Researcher: This site on competence protein ComEA from Aliidiomarina mixes arginine-rich helices, glycine-rich loops and nonpolar patches. A binder has to accommodate positive charge and exposed backbone, both costly to take out of water.

The target sequence is: MFKKTLLFASLISPLALASPPQVYAAELPTKPVASDMKQAQETININTATVEELAASLKGVGMSRARAIVELRERLGGFSDIDQLLEVRGLGVRTLDANRDRIRL

The starting design, a 77-residue minibinder, is: SEEELREILNKILDQAFPQLLYFESLVGDENPDYDEAFFYFDKADLLFRKKDYKETIKVIIIFYILLFIYLFKFFNQ

Modeller: All structures and binding effects here come from computation, and only experiments could confirm them. Each round changes the parent sequence, meaning the best design so far.

Researcher: The first round changes the binder's D to N at position 42, K to E at position 54 and L to M at position 71. What happens?

Modeller: It ranks worse, so the parent sequence stays. D42, in helix 2, only grazes target G92 and V93, while K54 and L71, in helix 3, make no lasting contact. The variant cannot be placed reliably, and no single change can be blamed.

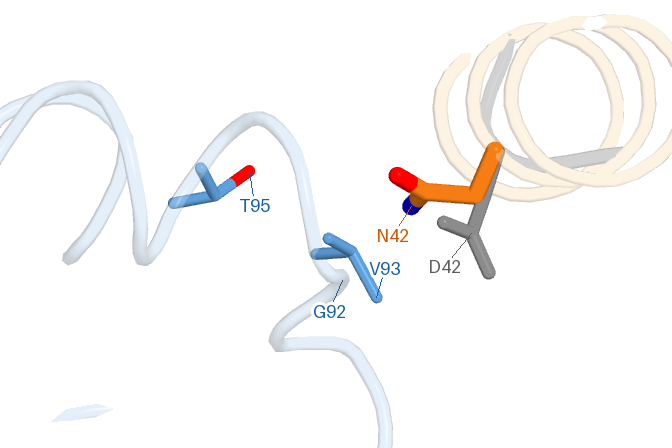
D to N at position 42, laid onto the parent pose near target G92, V93 and T95, with the old side chain gray, the new one orange and target residues blue. The close-ups each come from a single predicted structure, whose polar contacts are dashed; the description keeps to bonds found in a majority of the models.

Researcher: What about Q to D at position 19?

Modeller: That is a predicted loss. Q19, in helix 1, rests against target I12. With aspartate there is no dependable model of the complex, so the cause is unclear.

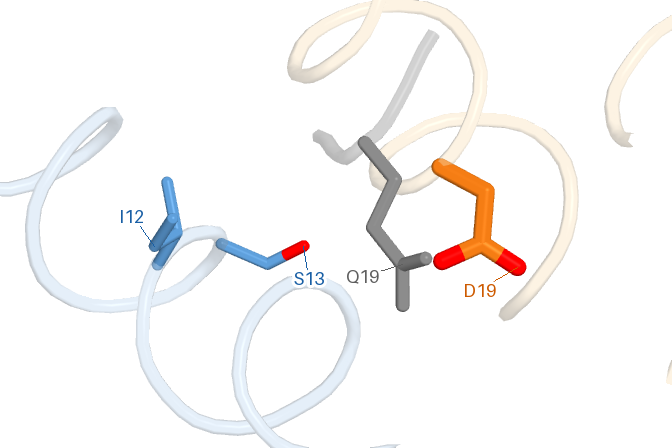
Q to D at position 19, beside target I12 and S13.

Researcher: And P to E at position 18, E to Q at position 24 and K to E at position 54?

Modeller: The predicted gain is large, and this becomes the parent sequence. The binder repositions, and Q24 in helix 1 sits against target G60, where E24 only brushed target V61 and G62. Positions 18 and 54 have no stable contact before or after. A neutral amide may suit that glycine loop better than a charge, but this round cannot apportion credit.

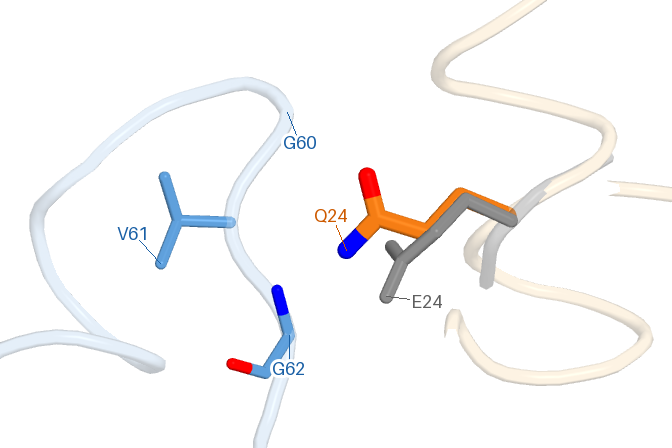
E to Q at position 24, with the old binder laid onto the new pose near target G60, V61 and G62.

Researcher: How does D to N at position 42 fare alone?

Modeller: Its predicted effect is negative, so D42 stays. Either side chain just skims target G92 and V93, so contacts do not explain it. Negative charge may help near this basic surface.

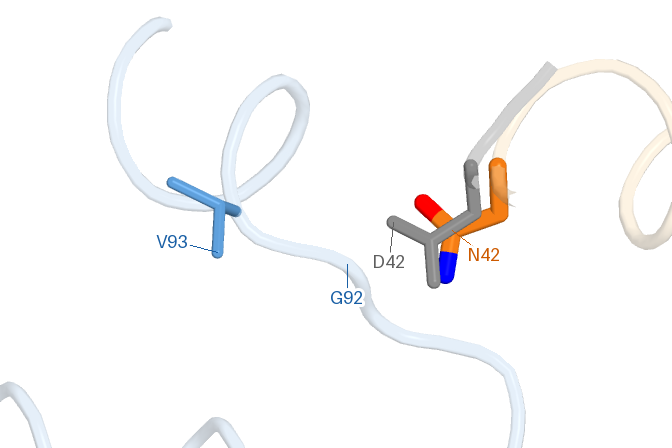
D to N at position 42, beside target G92 and V93.

Researcher: What does Q to E at position 24 do?

Modeller: The reversal ranks worse. Packing against target G60 gives way to marginal contact with target V61 and G62. This isolates a benefit of glutamine, and since the shapes are similar, charge or hydrogen bonding probably makes the difference.

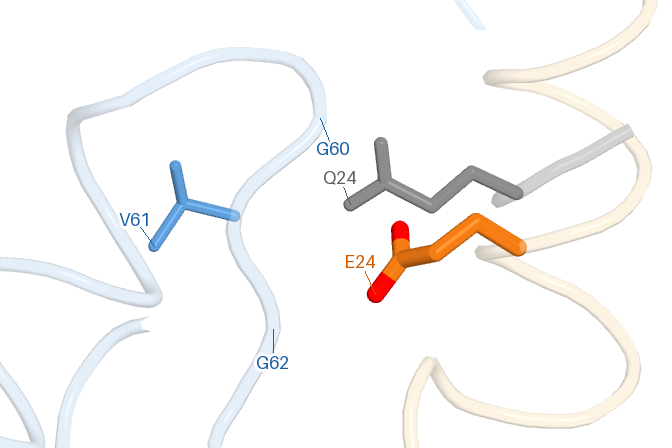
Q to E at position 24, beside target G60, V61 and G62.

Researcher: Next come N to T at position 10, R to V at position 49 and F to V at position 68.

Modeller: Together they bring a large predicted loss. In the parent sequence, N10 hydrogen-bonds to target R94, R49 lies against target V93 and pairs with target D97, and F68 meets target I12. Short, branched replacements may not reach these partners, but the variant has no trustworthy placement to show which matters.

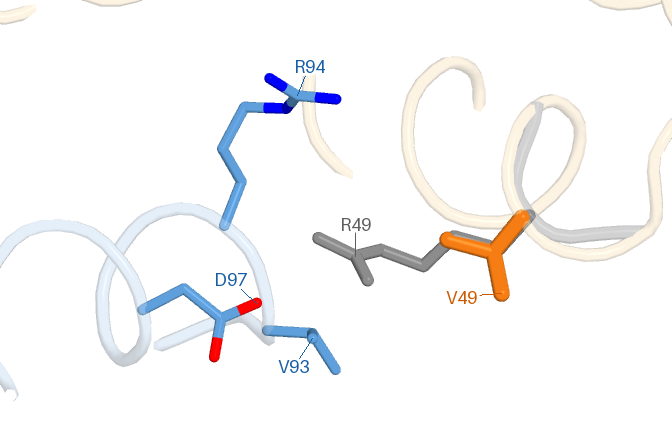
R to V at position 49, laid onto the parent pose near target V93, R94 and D97.

Researcher: What about Q to D at position 19 in the current parent sequence?

Modeller: It ranks better and is carried forward. Here Q19 has no persistent contact, whereas D19 packs against target I12. The same change ranked worse in the starting design, so its value depends on the surrounding sequence, perhaps through the binder's altered placement.

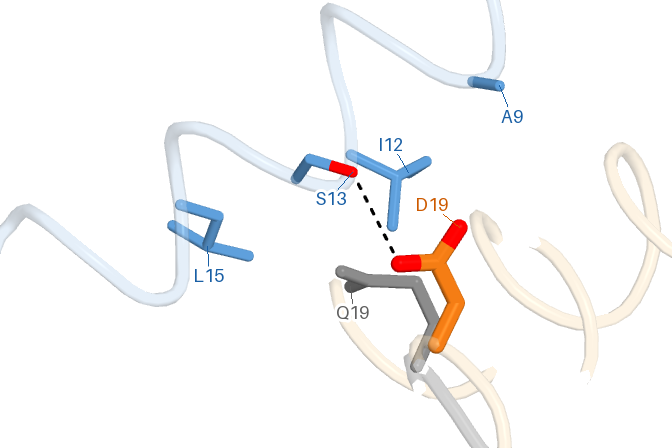
Q to D at position 19, near target A9, I12, S13 and L15.

Researcher: And D to I at position 19?

Modeller: A predicted loss, so D19 remains. Isoleucine might seem a natural partner for target I12, but the binder moves and I19 finds no steady contact. Matching nonpolar side chains helps only if they meet.

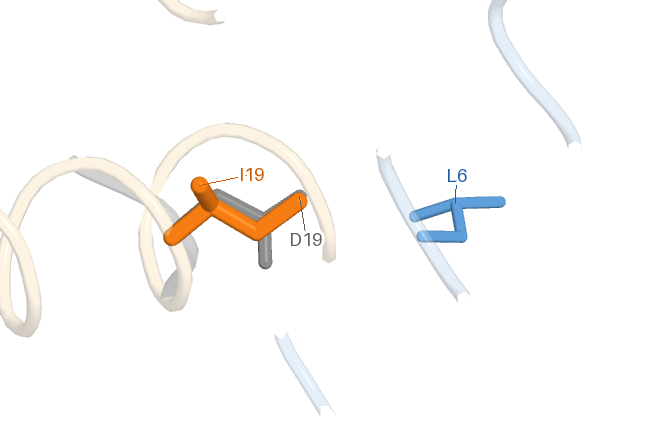
D to I at position 19, with the old binder laid onto the new pose near target L6.

Researcher: How about E to Y at position 30?

Modeller: That ranks far worse. E30, in the loop after helix 1, touches target S64 and forms a salt bridge with target R67. Tyrosine loses the bridge and scarcely reaches S64. Binder D29 and Y34 also lose their packing against target R65, and D29 its salt bridge, suggesting that E30 helps seat this whole segment.

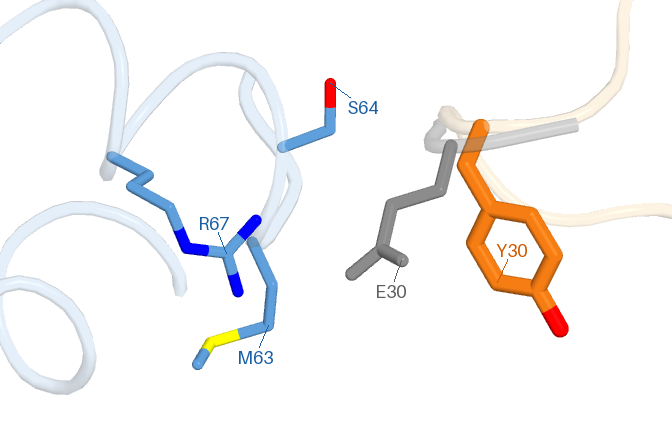
E to Y at position 30, near target M63, S64 and R67.

Researcher: What follows from I to A at position 61?

Modeller: The ranking is essentially unchanged, and the parent sequence is kept. Although the binder shifts, neither side chain at this helix 3 position holds a target contact, which may explain the tolerance.

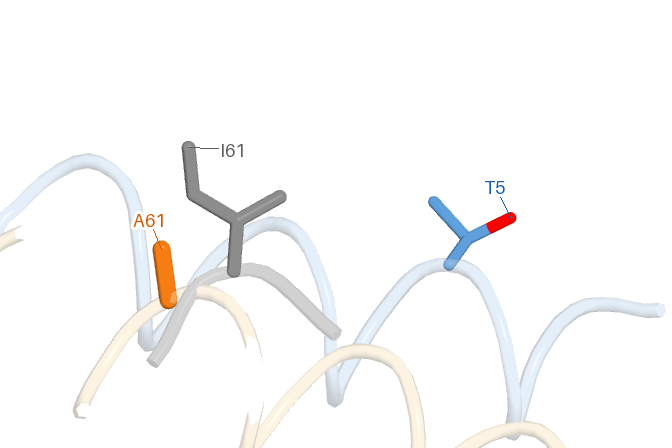
I to A at position 61, with target T5.

Researcher: And Y to V at position 34?

Modeller: The predicted effect is strongly negative. Y34, in helix 2, lies against target R65, which valine hardly reaches. In the shifted complex, binder F38 picks up target G60 and R65, but binder D29 loses packing against target S64 and its backbone hydrogen bonding with R65. The broad aromatic ring plausibly holds the arginine where the loop can engage it.

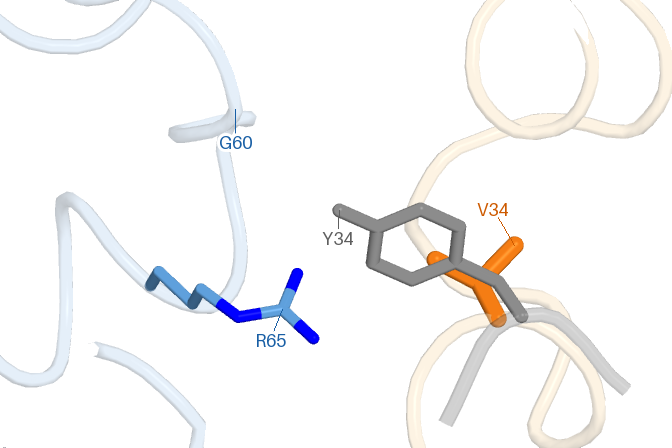
Y to V at position 34, near target G60 and R65.

Researcher: Now take L to I at position 21, R to Y at position 49 and I to V at position 61.

Modeller: This combination ranks far worse. Position 21 still meets target K59, and position 61 still has no steady partner. Y49 loses arginine's contacts with target V93 and D97, the binder moves, and its D29 and Y34 lose contacts with target R65. Position 49 is the likeliest cause, though it is not isolated.

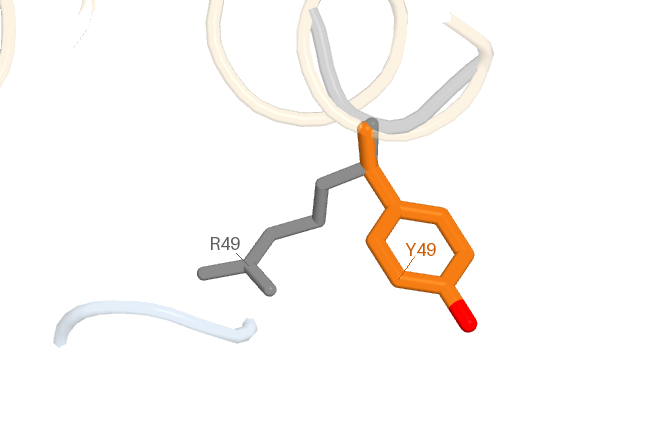
R to Y at position 49, with the old binder laid onto the new pose and no target residue near enough to draw.

Researcher: What about D to S at position 14, F to M at position 41 and F to S at position 48?

Modeller: They give a predicted loss. All sit around target R94. Position 14 trades a salt bridge for a hydrogen bond, M41 only grazes the arginine that F41 packed against, and S48 loses a faint contact. Binder F17 gains R94 but leaves target K59, while binder L13 loses its R94 packing and D45 its bond to R94's backbone. That arginine seems to prefer both acidic partners and nonpolar cover.

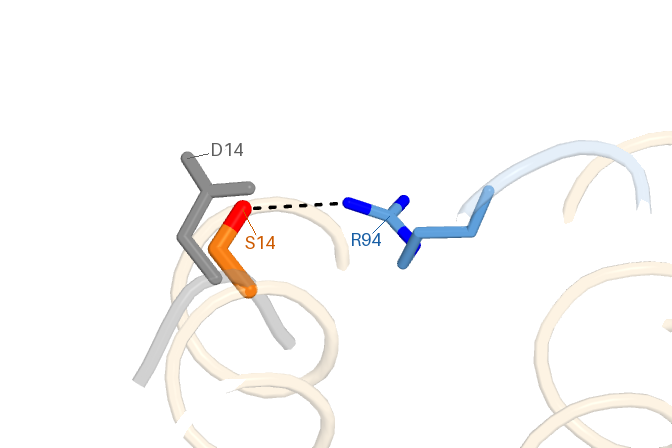
D to S at position 14, beside target R94.

Researcher: How does F to L at position 38 compare?

Modeller: It ranks far worse. F38, in helix 2, covers target G90 and L91, while leucine keeps only G90. The binder shifts, its D35 loses the salt bridge to target R89, and its D29 and Y34 stop packing against target R65. A flat ring probably fits this exposed loop better than a branched side chain.

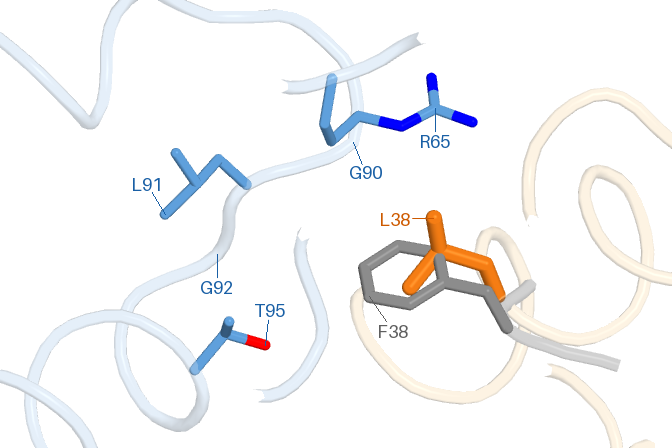
F to L at position 38, near target R65, G90, L91, G92 and T95.

Researcher: And D to Q at position 19, Y to A at position 34 and F to R at position 38?

Modeller: The predicted loss is large. Q19 and A34 lose contact with target I12 and R65 respectively, and R38 puts positive charge beside R65. The repositioned binder gains a salt bridge from E18 to target K59 but loses interactions with target G60 and G62. Repulsion and lost aromatic packing may both contribute.

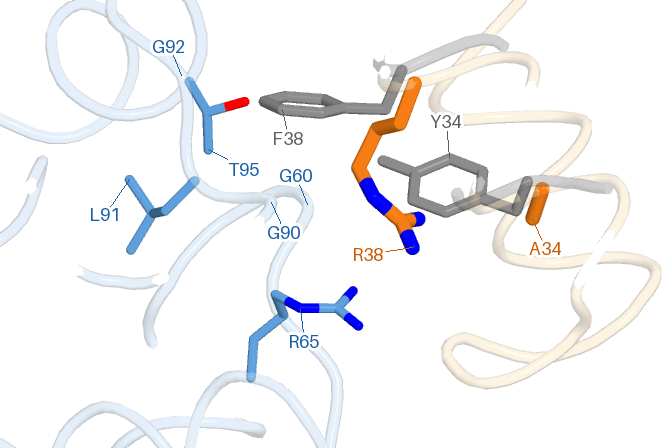
F to R at position 38 and Y to A at position 34, near target G60, R65, G90 and L91.

Researcher: What of I to M at position 12, Y to I at position 22 and R to V at position 49?

Modeller: Their predicted effect is strongly negative. Binder position 12 loses target F2, position 22 keeps target A16, and position 49 loses target V93 and D97. The binder settles differently, gaining some contacts but losing D29's hydrogen bonds to the backbone of target G62 and M63. The individual effects cannot be separated.

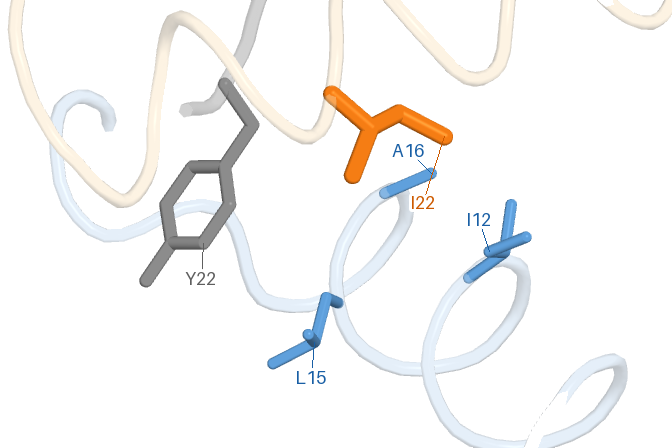
Y to I at position 22, near target I12, L15 and A16.

Researcher: Then D to Q at position 19, E to D at position 30 and R to Q at position 49?

Modeller: That set ranks far worse. Neither glutamine holds a target contact, and D30 loses the salt bridge to target R67 despite keeping the charge, perhaps because it is shorter. As the binder moves, its F17, Y34 and F68 also part from target K59, R65 and F8 respectively. Any of the changes could contribute.

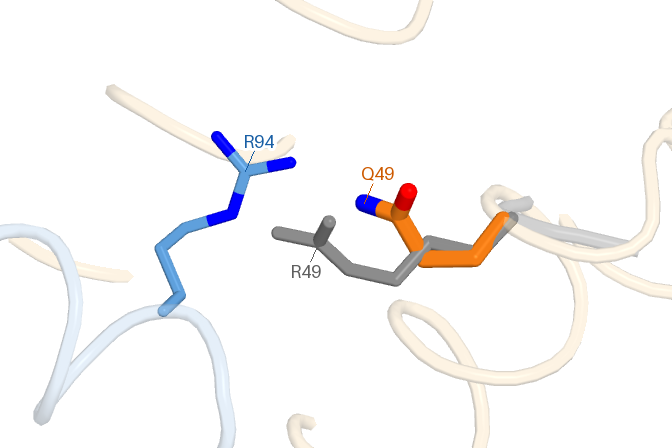
R to Q at position 49, with the old binder laid onto the new pose near target R94.

Researcher: What happens with Q to T at position 24?

Modeller: A large predicted loss follows, so Q24 stays. Threonine loses target G60, and the binder shifts. Its Y34 and F38 gain contacts with target G90 and G92, but F17 leaves target K59 and D45 loses its bond to target R94's backbone. Neutrality alone appears insufficient, and glutamine's reach probably matters too.

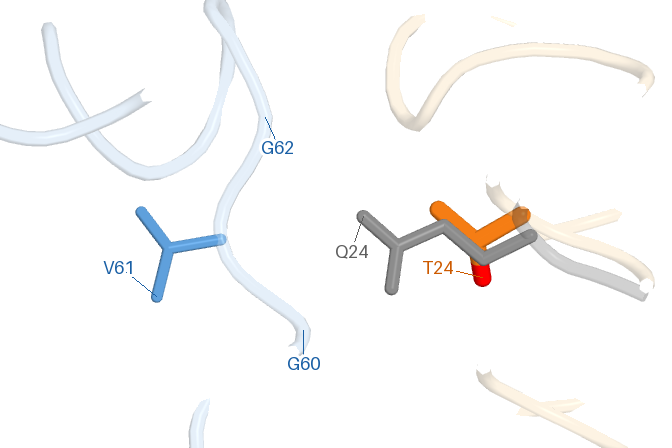
Q to T at position 24, near target G60, V61 and G62.

Researcher: Which design ranks best overall?

Modeller: The one from round seven, which ranks far better than the start and has a confidently predicted interface. It carries P to E at position 18, Q to D at position 19, E to Q at position 24 and K to E at position 54.

Its sequence is: SEEELREILNKILDQAFEDLLYFQSLVGDENPDYDEAFFYFDKADLLFRKKDYEETIKVIIIFYILLFIYLFKFFNQ

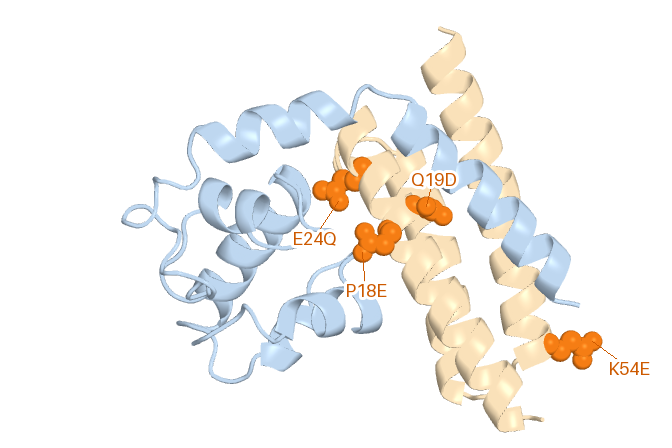
The whole final complex, with the target pale blue, the binder pale orange and side chains that differ from the start as orange spheres.

Researcher: So what does this target want from a binder?

Modeller: The predictions favor acids paired with its arginines, with aromatic rings alongside. Binder D29 engages the target backbone from G62 to R65, E30 reaches target R67, and D35 bridges to target R65 and R89. Binder Y34 lies against target R65, and F38 covers target G90 and L91. Target R94 is surrounded by the binder's acidic D14 and D45, polar N10 and nonpolar L13 and F41.

Single changes give the clearest support for glutamine at binder position 24, glutamate at 30, aromatic rings at 34 and 38, and aspartate at 42. Aspartate at 19 is favored only once the third round's changes are present. Arginine at 49, pairing with target D97, also looks worth keeping, though it is only ever replaced alongside other changes.

The predictions disfavor swapping those rings for branched side chains, putting an acid or a shorter residue at 24, giving up salt bridges and, less certainly, placing positive charge beside target R65. Even a conservative change can shift the modelled binder and cost contacts elsewhere.